The target, a carrier domain-containing protein from Euzebyales: MTDPSRPSRPDPRIATALRDLFGIPESDLRADAELDADLHLDSLSVVELQVALEESTGVRINPEDPSAIRTLGDLQSVLEAAIATGQPAFPSLKLSEDR

The starting binder, a nanobody: QVQLVESGGGLVQAGGSLRLSCAASGNISSDYLVGWYRQTPGSQRELVATIEYDEDGYAGNTNYVDSVKGRFTISGDNAKNTVYLQMSSLKPEDTAVYYCNLWEFSSSIWPTGTYWGQGTQVTVSS

The two are predicted to dock like this:
């Protein structure tokens, strides 16, 4: 057994974002589904997805190798790594001069 | 690295116009997407408009959120490395801090770099 604990379904936040932003049903959310070819996402879709995930998690999504992100499983791994790192998605505003 | 500086915000009466500028410094040698977002206190940032650029600096598709269609126009000037948001028929509901944002892309649909400006305040009085 090399990795019996690997989830076969994406994080609920990914599933919710894909459904809410793009109408992609959960039945299409296989780990091997290609973001471009199978889910029909383009660069704008990915930007919207990244902003939505950063808003829902509060953490910065900044993968070390973006060219390696081709499938939904790759995206799941990137999100898990970003949550483990915990870097805030946006810089904090100074409290004495917010707004 | 890329740095973004917004300008052109201010106070304007309802029905008026403003033009926001997003000046980029640094080298961009990839496809990129420039967006304008806005945020009010206590809310998440809302996408307002985007413009796509190829690696040679030619502008492509633009997109707008429904609430600004017909009133706002996003455009760019390659010679100045600047993207504009022309805002017309402004409403009090357009009051927000406006942020410029740039996404770099290389050989994938996932961004290789992400940059945010510091924001510029737009206040629309009734």
């Amino acid at each position: 057994m090399t990795d019996p604990s690997r989830p076969s379904r994406p994080d609920p936040r990914i599933a919710t974002a894909l459904r809410d932003l793009f109408g992609i049903p959960e039945s299409d959310l296989r780990a091997d589904a290609e973001l471009d070819a199978d889910l029909h996402l383009d660069s704008l879709s990915v930007v919207e997805l990244q902003v939505a995930l950063e808003e829902s998690t509060g953490v910065r999504i900044n993968p070390e190798d973006p060219s390696a992100i081709r499938t939904l499983g790759d995206l799941q791994s990137v999100l898990e790594a970003a949550i483990a790192t915990g870097q805030p998605a946006f810089p904090s505003l100074k409290l004495s001069e917010d707004r | 690295q890329v740095q973004l500086v917004e300008s052109g915000g201010g106070l304007v009466q309802a029905g008026g116009s403003l033009r926001l500028s997003c000046a980029a410094s640094g080298n961009i040698s990839s496809d990129y997407l420039v967006g304008w977002y806005r945020q009010t206190p206590g809310s998440q940032r809302e996408l307002v408009a985007t413009i796509e650029y190829d690696e040679d600096g030619y502008a492509g598709n633009t997109n707008y959120v429904d609430s600004v269609k017909g009133r706002f126009t996003i455009s760019g000037d390659n010679a100045k490395n600047t993207v504009y948001l022309q805002m017309s028929s402004l409403k009090p509901e357009d009051t927000a801090v406006y942020y410029c944002n740039l996404w770099e892309f290389s050989s994938s649909i996932w961004p290789t770099g992400t940059y945010w400006g510091q924001g510029t305040q737009v206040t629309v009085s009734s």

The site was a largely helical surface around the target's Val46, Val47, Gln50 and Val51. From the binder's CDR3 loop, Trp103 and Phe105 covered Val47, while Trp110 lay among the target's Leu35, Val46, Leu49, Pro66, Ile69 and Leu75 and hydrogen-bonded to Gln50. Numbering is sequential along each chain.

Each trial mutated the best design so far, the incumbent. All structures and changes in binding were predicted, not measured.

## Trial 1: Positions 105 and 110

Mutating phenylalanine 105 to histidine and tryptophan 110 to valine brought a large predicted loss. The binder could not be placed reliably. Valine was probably too small for tryptophan's hydrophobic pocket, though histidine may also have hurt.

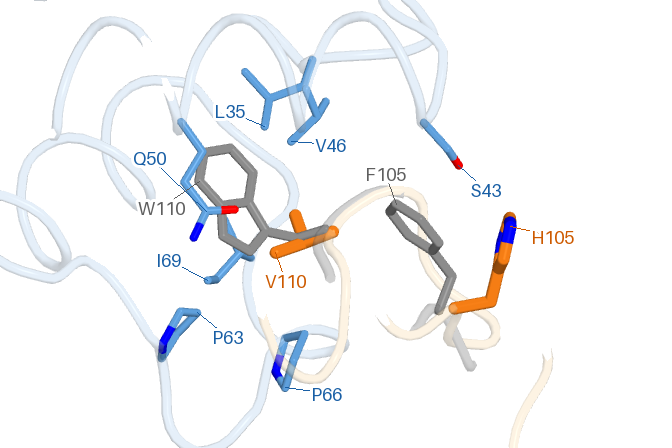
Val110 and His105 near the target's Ser43, Val46 and Gln50, with old side chains gray, new ones orange and target residues blue. Each close-up shows one of several predicted models, with close polar atoms joined by dashes; some don't hold up in repeat predictions, and the text doesn't count them.

## Trial 2: Across CDR3

Tryptophan 103 to arginine, phenylalanine 105 to tyrosine, serine 108 to asparagine and proline 111 to leucine sharply decreased predicted affinity. No dependable complex emerged. A charge against the target's Val47 and Val51 was one plausible cause.

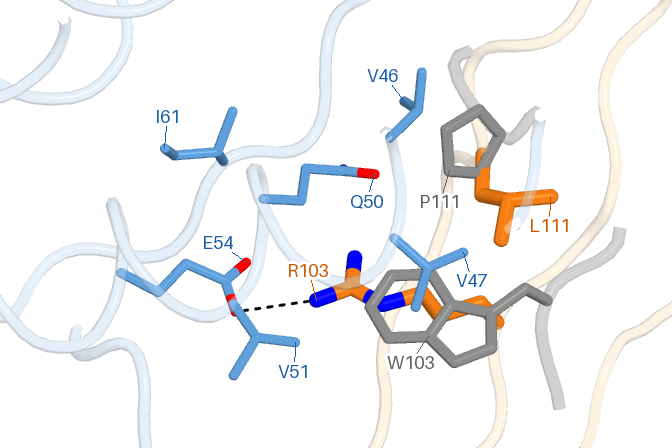
Arg103 and Leu111 near the target's Val46, Val47 and Val51.

## Trial 3: Positions 110 and 112

Tryptophan 110 to glutamate with threonine 112 to proline gave a large predicted loss. The binding geometry was uncertain, but a carboxylate would suit the greasy pocket poorly, and proline could have distorted the loop.

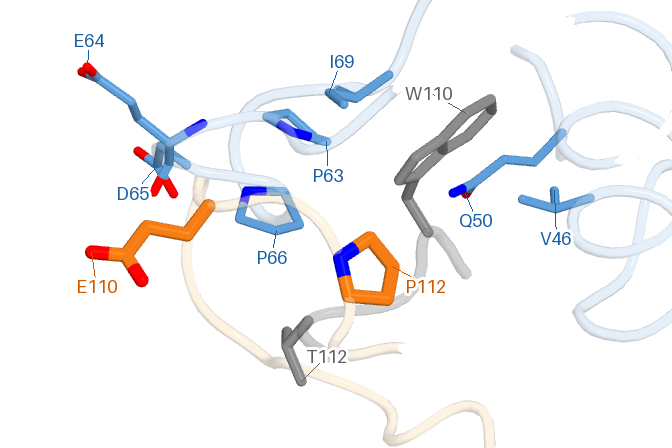
Glu110 and Pro112, overlaid on the incumbent's pose, near the target's Val46, Gln50 and Pro66.

## Trial 4: Positions 103 and 109

Tryptophan 103 to phenylalanine and isoleucine 109 to leucine produced a predicted gain, and both were kept. The smaller ring still covered the target's Val47 and Val51, while Leu109 traded the target's Leu41 for Asp42. Target Gln50 lost packing from position 103 but gained it from Trp110, plus a hydrogen bond from Thr114, suggesting a better-seated loop.

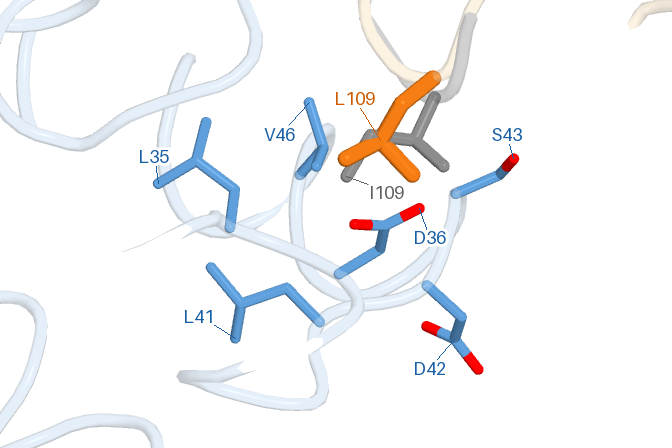
Isoleucine 109 to leucine, beside the target's Leu35, Asp42 and Val46.

## Trial 5: Position 33

Leucine 33 to isoleucine increased predicted affinity, making a new incumbent. This CDR1 residue shifted from the target's Val47 to Ser43. The binder's Pro111 settled against target Val46, while Leu109 left target Leu35 and Asp36. Branching nearer the backbone may have improved the fit.

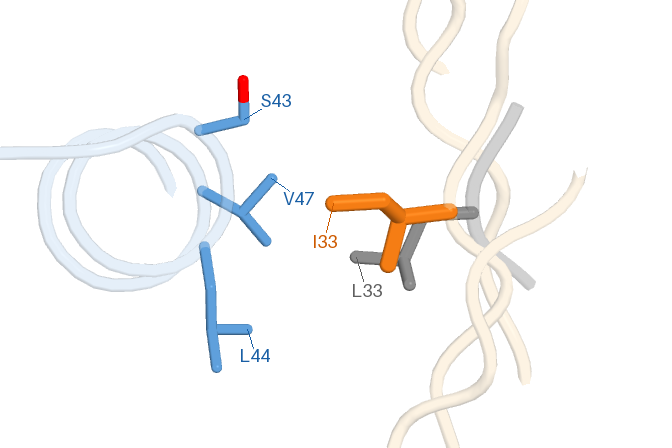
Leucine 33 to isoleucine, beside the target's Ser43, Leu44 and Val47.

## Trial 6: Position 31

Aspartate 31 to glutamate left predicted affinity essentially unchanged and was not kept. Neither acid made lasting contact with the target.

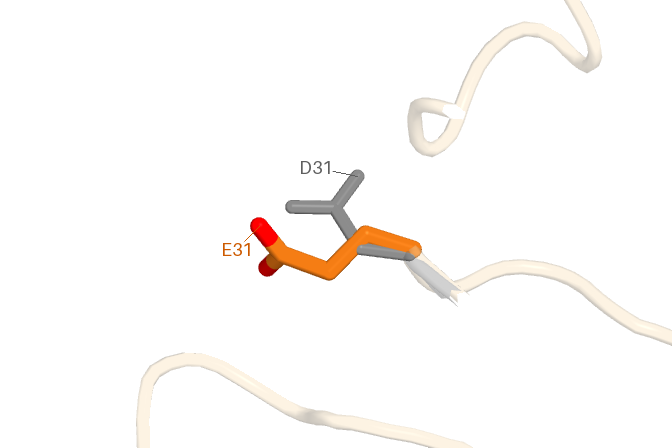
Aspartate 31 to glutamate, with no target residue close enough to show.

## Trial 7: Position 112

Threonine 112 to leucine caused a large predicted loss. Threonine had rested on the target's Pro66, which leucine only grazed. Farther away, the binder's Ile33 and Leu47 lost packing, and its Arg45 lost a backbone hydrogen bond to target Glu55. The longer side chain may have nudged the whole binder.

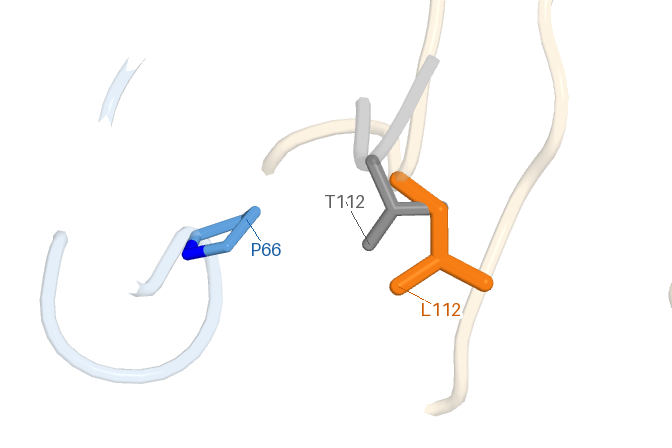
Threonine 112 to leucine, beside the target's Pro66.

## Trial 8: Across CDR3

Phenylalanine 103 to tyrosine, phenylalanine 105 to glycine, serine 108 to asparagine and leucine 109 to phenylalanine decreased predicted affinity steeply. Phe109 reached more of the target, but positions 105 and 108 disengaged, Tyr103 held only target Val47, and Trp110 lost its hydrogen bond. The added packing apparently could not compensate.

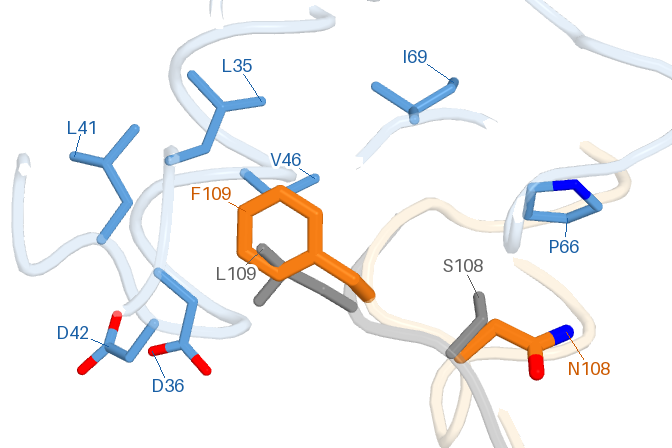
Phe109 and Asn108 near the target's Leu35, Val46 and Pro66.

## Trial 9: Positions 108 and 114

With serine 108 to proline and threonine 114 to methionine, predicted affinity decreased. Methionine lay against the target's Glu54 and Arg60 but gave up the hydrogen bond to Gln50, and proline left the target's Ser67. Either missing hydroxyl could have mattered.

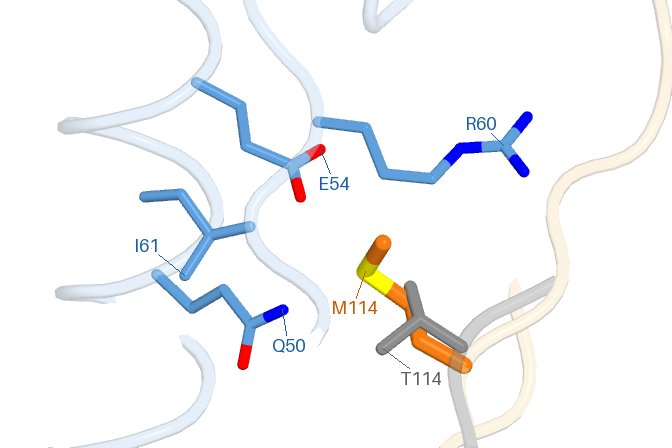
Threonine 114 to methionine, near the target's Gln50, Glu54 and Arg60.

## Trial 10: Positions 33 and 105

Isoleucine 33 to leucine and phenylalanine 105 to threonine led to a predicted loss. Leu33 returned to the target's Val47, reversing an earlier improvement, and threonine seemed too short to replace the ring against the target's Ser43 and Val47.

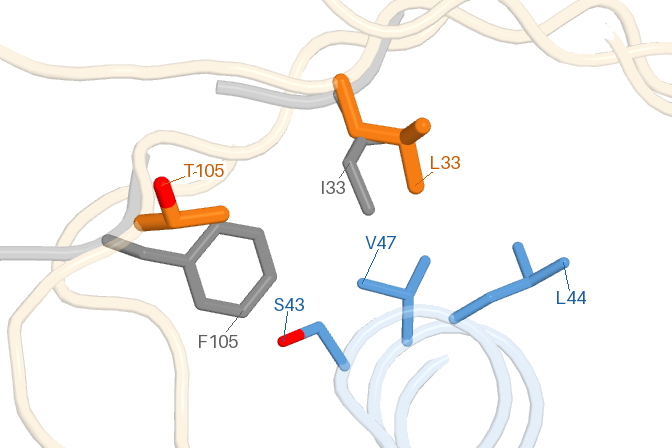
Leu33 and Thr105 near the target's Ser43, Leu44 and Val47.

## Trial 11: Positions 103 and 108

Phenylalanine 103 to tryptophan plus serine 108 to aspartate decreased predicted affinity. Both positions kept their partners, but the binder's Pro111 and Thr112 lost their packing and Thr114 its hydrogen bond. Extra bulk or charge may have displaced that stretch.

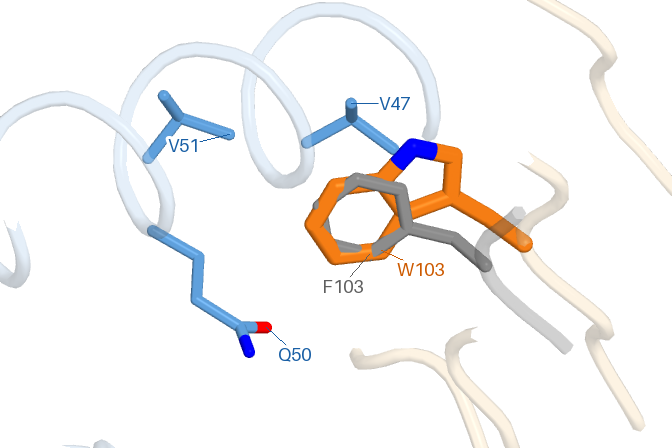
Phenylalanine 103 to tryptophan, beside the target's Val47, Gln50 and Val51.

## Trial 12: Across CDR3

Phenylalanine 103 to tryptophan, serine 108 to tyrosine, proline 111 to phenylalanine and threonine 112 to alanine together gave a large predicted loss. The bigger rings may have crowded the loop, but there was no trustworthy pose to confirm it.

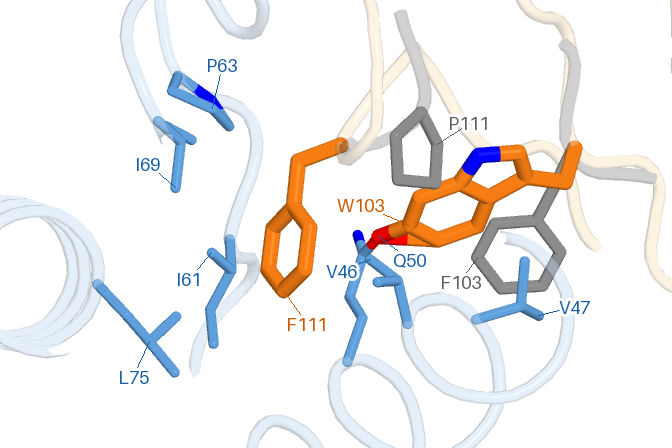
Phe111 and Trp103 near the target's Val46, Val47 and Gln50.

## Trial 13: Across CDR3

After serine 108 to glycine, leucine 109 to phenylalanine, proline 111 to glycine and threonine 114 to asparagine, predicted affinity decreased sharply. The glycines only brushed the target, and Asn114 made a backbone hydrogen bond to target Arg60 in place of the bond to Gln50. The glycines probably loosened the loop.

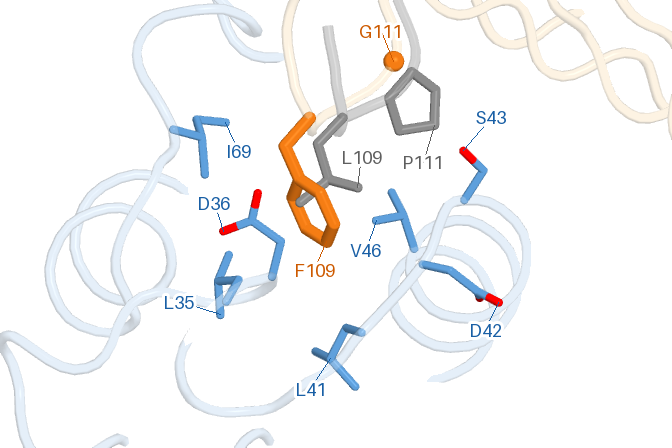
Phe109 and Gly111 near the target's Leu35, Asp42 and Val46.

## Trial 14: Positions 33 and 105

Isoleucine 33 to leucine with phenylalanine 105 to tyrosine yielded a predicted loss. Tyr105 kept the target's Ser43 but lost Val47, and packing on the target's Leu44 and Glu48 fell away. Since leucine alone had already fared worse than isoleucine, tyrosine's share was unclear.

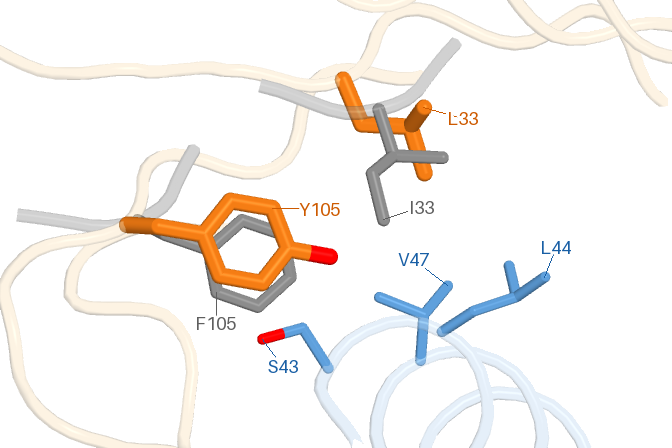
Tyr105 and Leu33 near the target's Ser43, Leu44 and Val47.

## Trial 15: Position 55

Mutating the binder's glutamate 55 to aspartate made no appreciable predicted difference. This CDR2 position had no stable target partner either way.

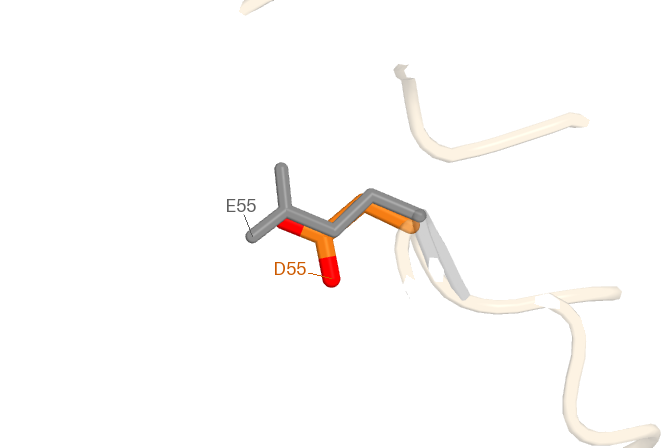
Glutamate 55 to aspartate, with no target residue close enough to show.

## Trial 16: Positions 109 and 110

Leucine 109 to phenylalanine and tryptophan 110 to tyrosine held predicted affinity about level, so the incumbent stayed. Tyrosine lost packing on the target's Leu49 and Gln50 but kept the hydrogen bond and most of the pocket. Phe109 exchanged the target's Asp42 for Leu35 and Asp36, possibly offsetting the smaller ring at 110.

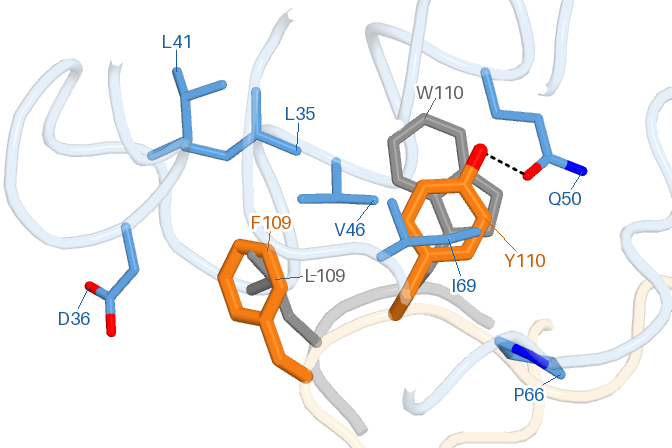
Tyr110 and Phe109 near the target's Leu35, Val46 and Gln50.

## Trial 17: CDR1 and CDR3

Serine 29 to leucine, tyrosine 32 to arginine, threonine 112 to valine and threonine 114 to serine delivered a predicted gain, and all were kept. Valine, shaped like threonine but nonpolar, stayed on the target's Pro66. Ser114 retained the hydrogen bond to target Gln50 and added a backbone one to Arg60. Neither CDR1 mutation made persistent contact, so the CDR3 pair seemed the likelier cause, though none was tested alone.

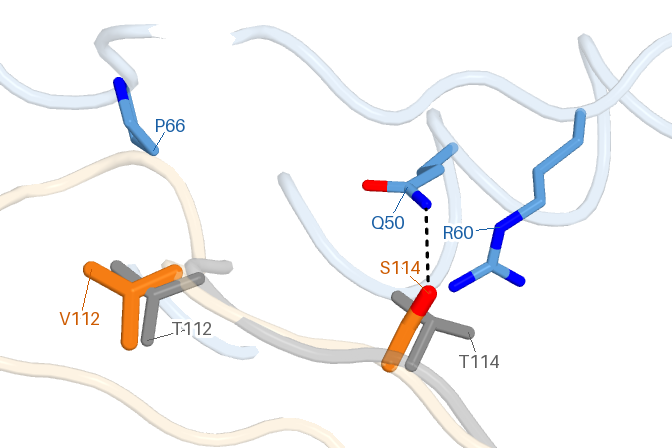
Ser114 and Val112 near the target's Gln50, Arg60 and Pro66.

## What the predictions favored

The best design, a large predicted gain over the start, carried Leu29, Arg32, Ile33, Phe103, Leu109, Val112 and Ser114: QVQLVESGGGLVQAGGSLRLSCAASGNILSDRIVGWYRQTPGSQRELVATIEYDEDGYAGNTNYVDSVKGRFTISGDNAKNTVYLQMSSLKPEDTAVYYCNLFEFSSSLWPVGSYWGQGTQVTVSS

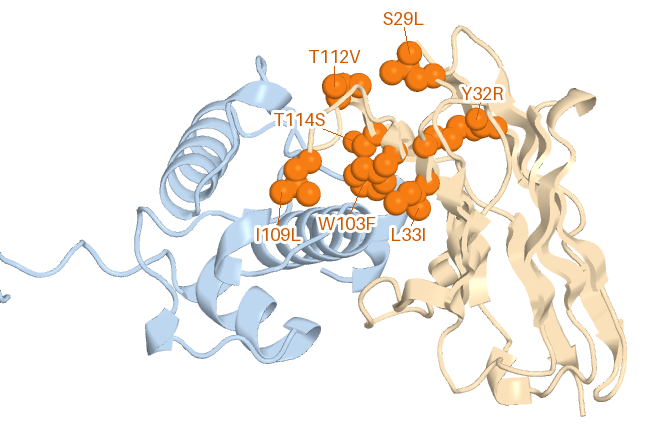
The final complex, with the target pale blue, the binder pale orange and mutated side chains as orange spheres.

The predictions favored an interface led by CDR3 aromatics. Position 110 suited a ring able to fill the hydrophobic pocket and hydrogen-bond to the target's Gln50: tryptophan, or tyrosine when paired with Phe109. Phenylalanines at 103 and 105 covered the target helix around Val47, with Leu109 against Val46. The binder's framework residues Tyr37, Arg45 and Trp116 extended the interface over the target's Val51 and Phe90.

Around that core, the preference was for isoleucine at 33, a compact branched residue at 112 and a small hydroxyl-bearing one at 114, with Ser108 and Pro111 left intact. Leucine at 112 was the clearest thing to avoid. Charge at 103 or 110, losing the ring at 105 or 110, and glycines in the loop also accompanied predicted losses, though always alongside other mutations.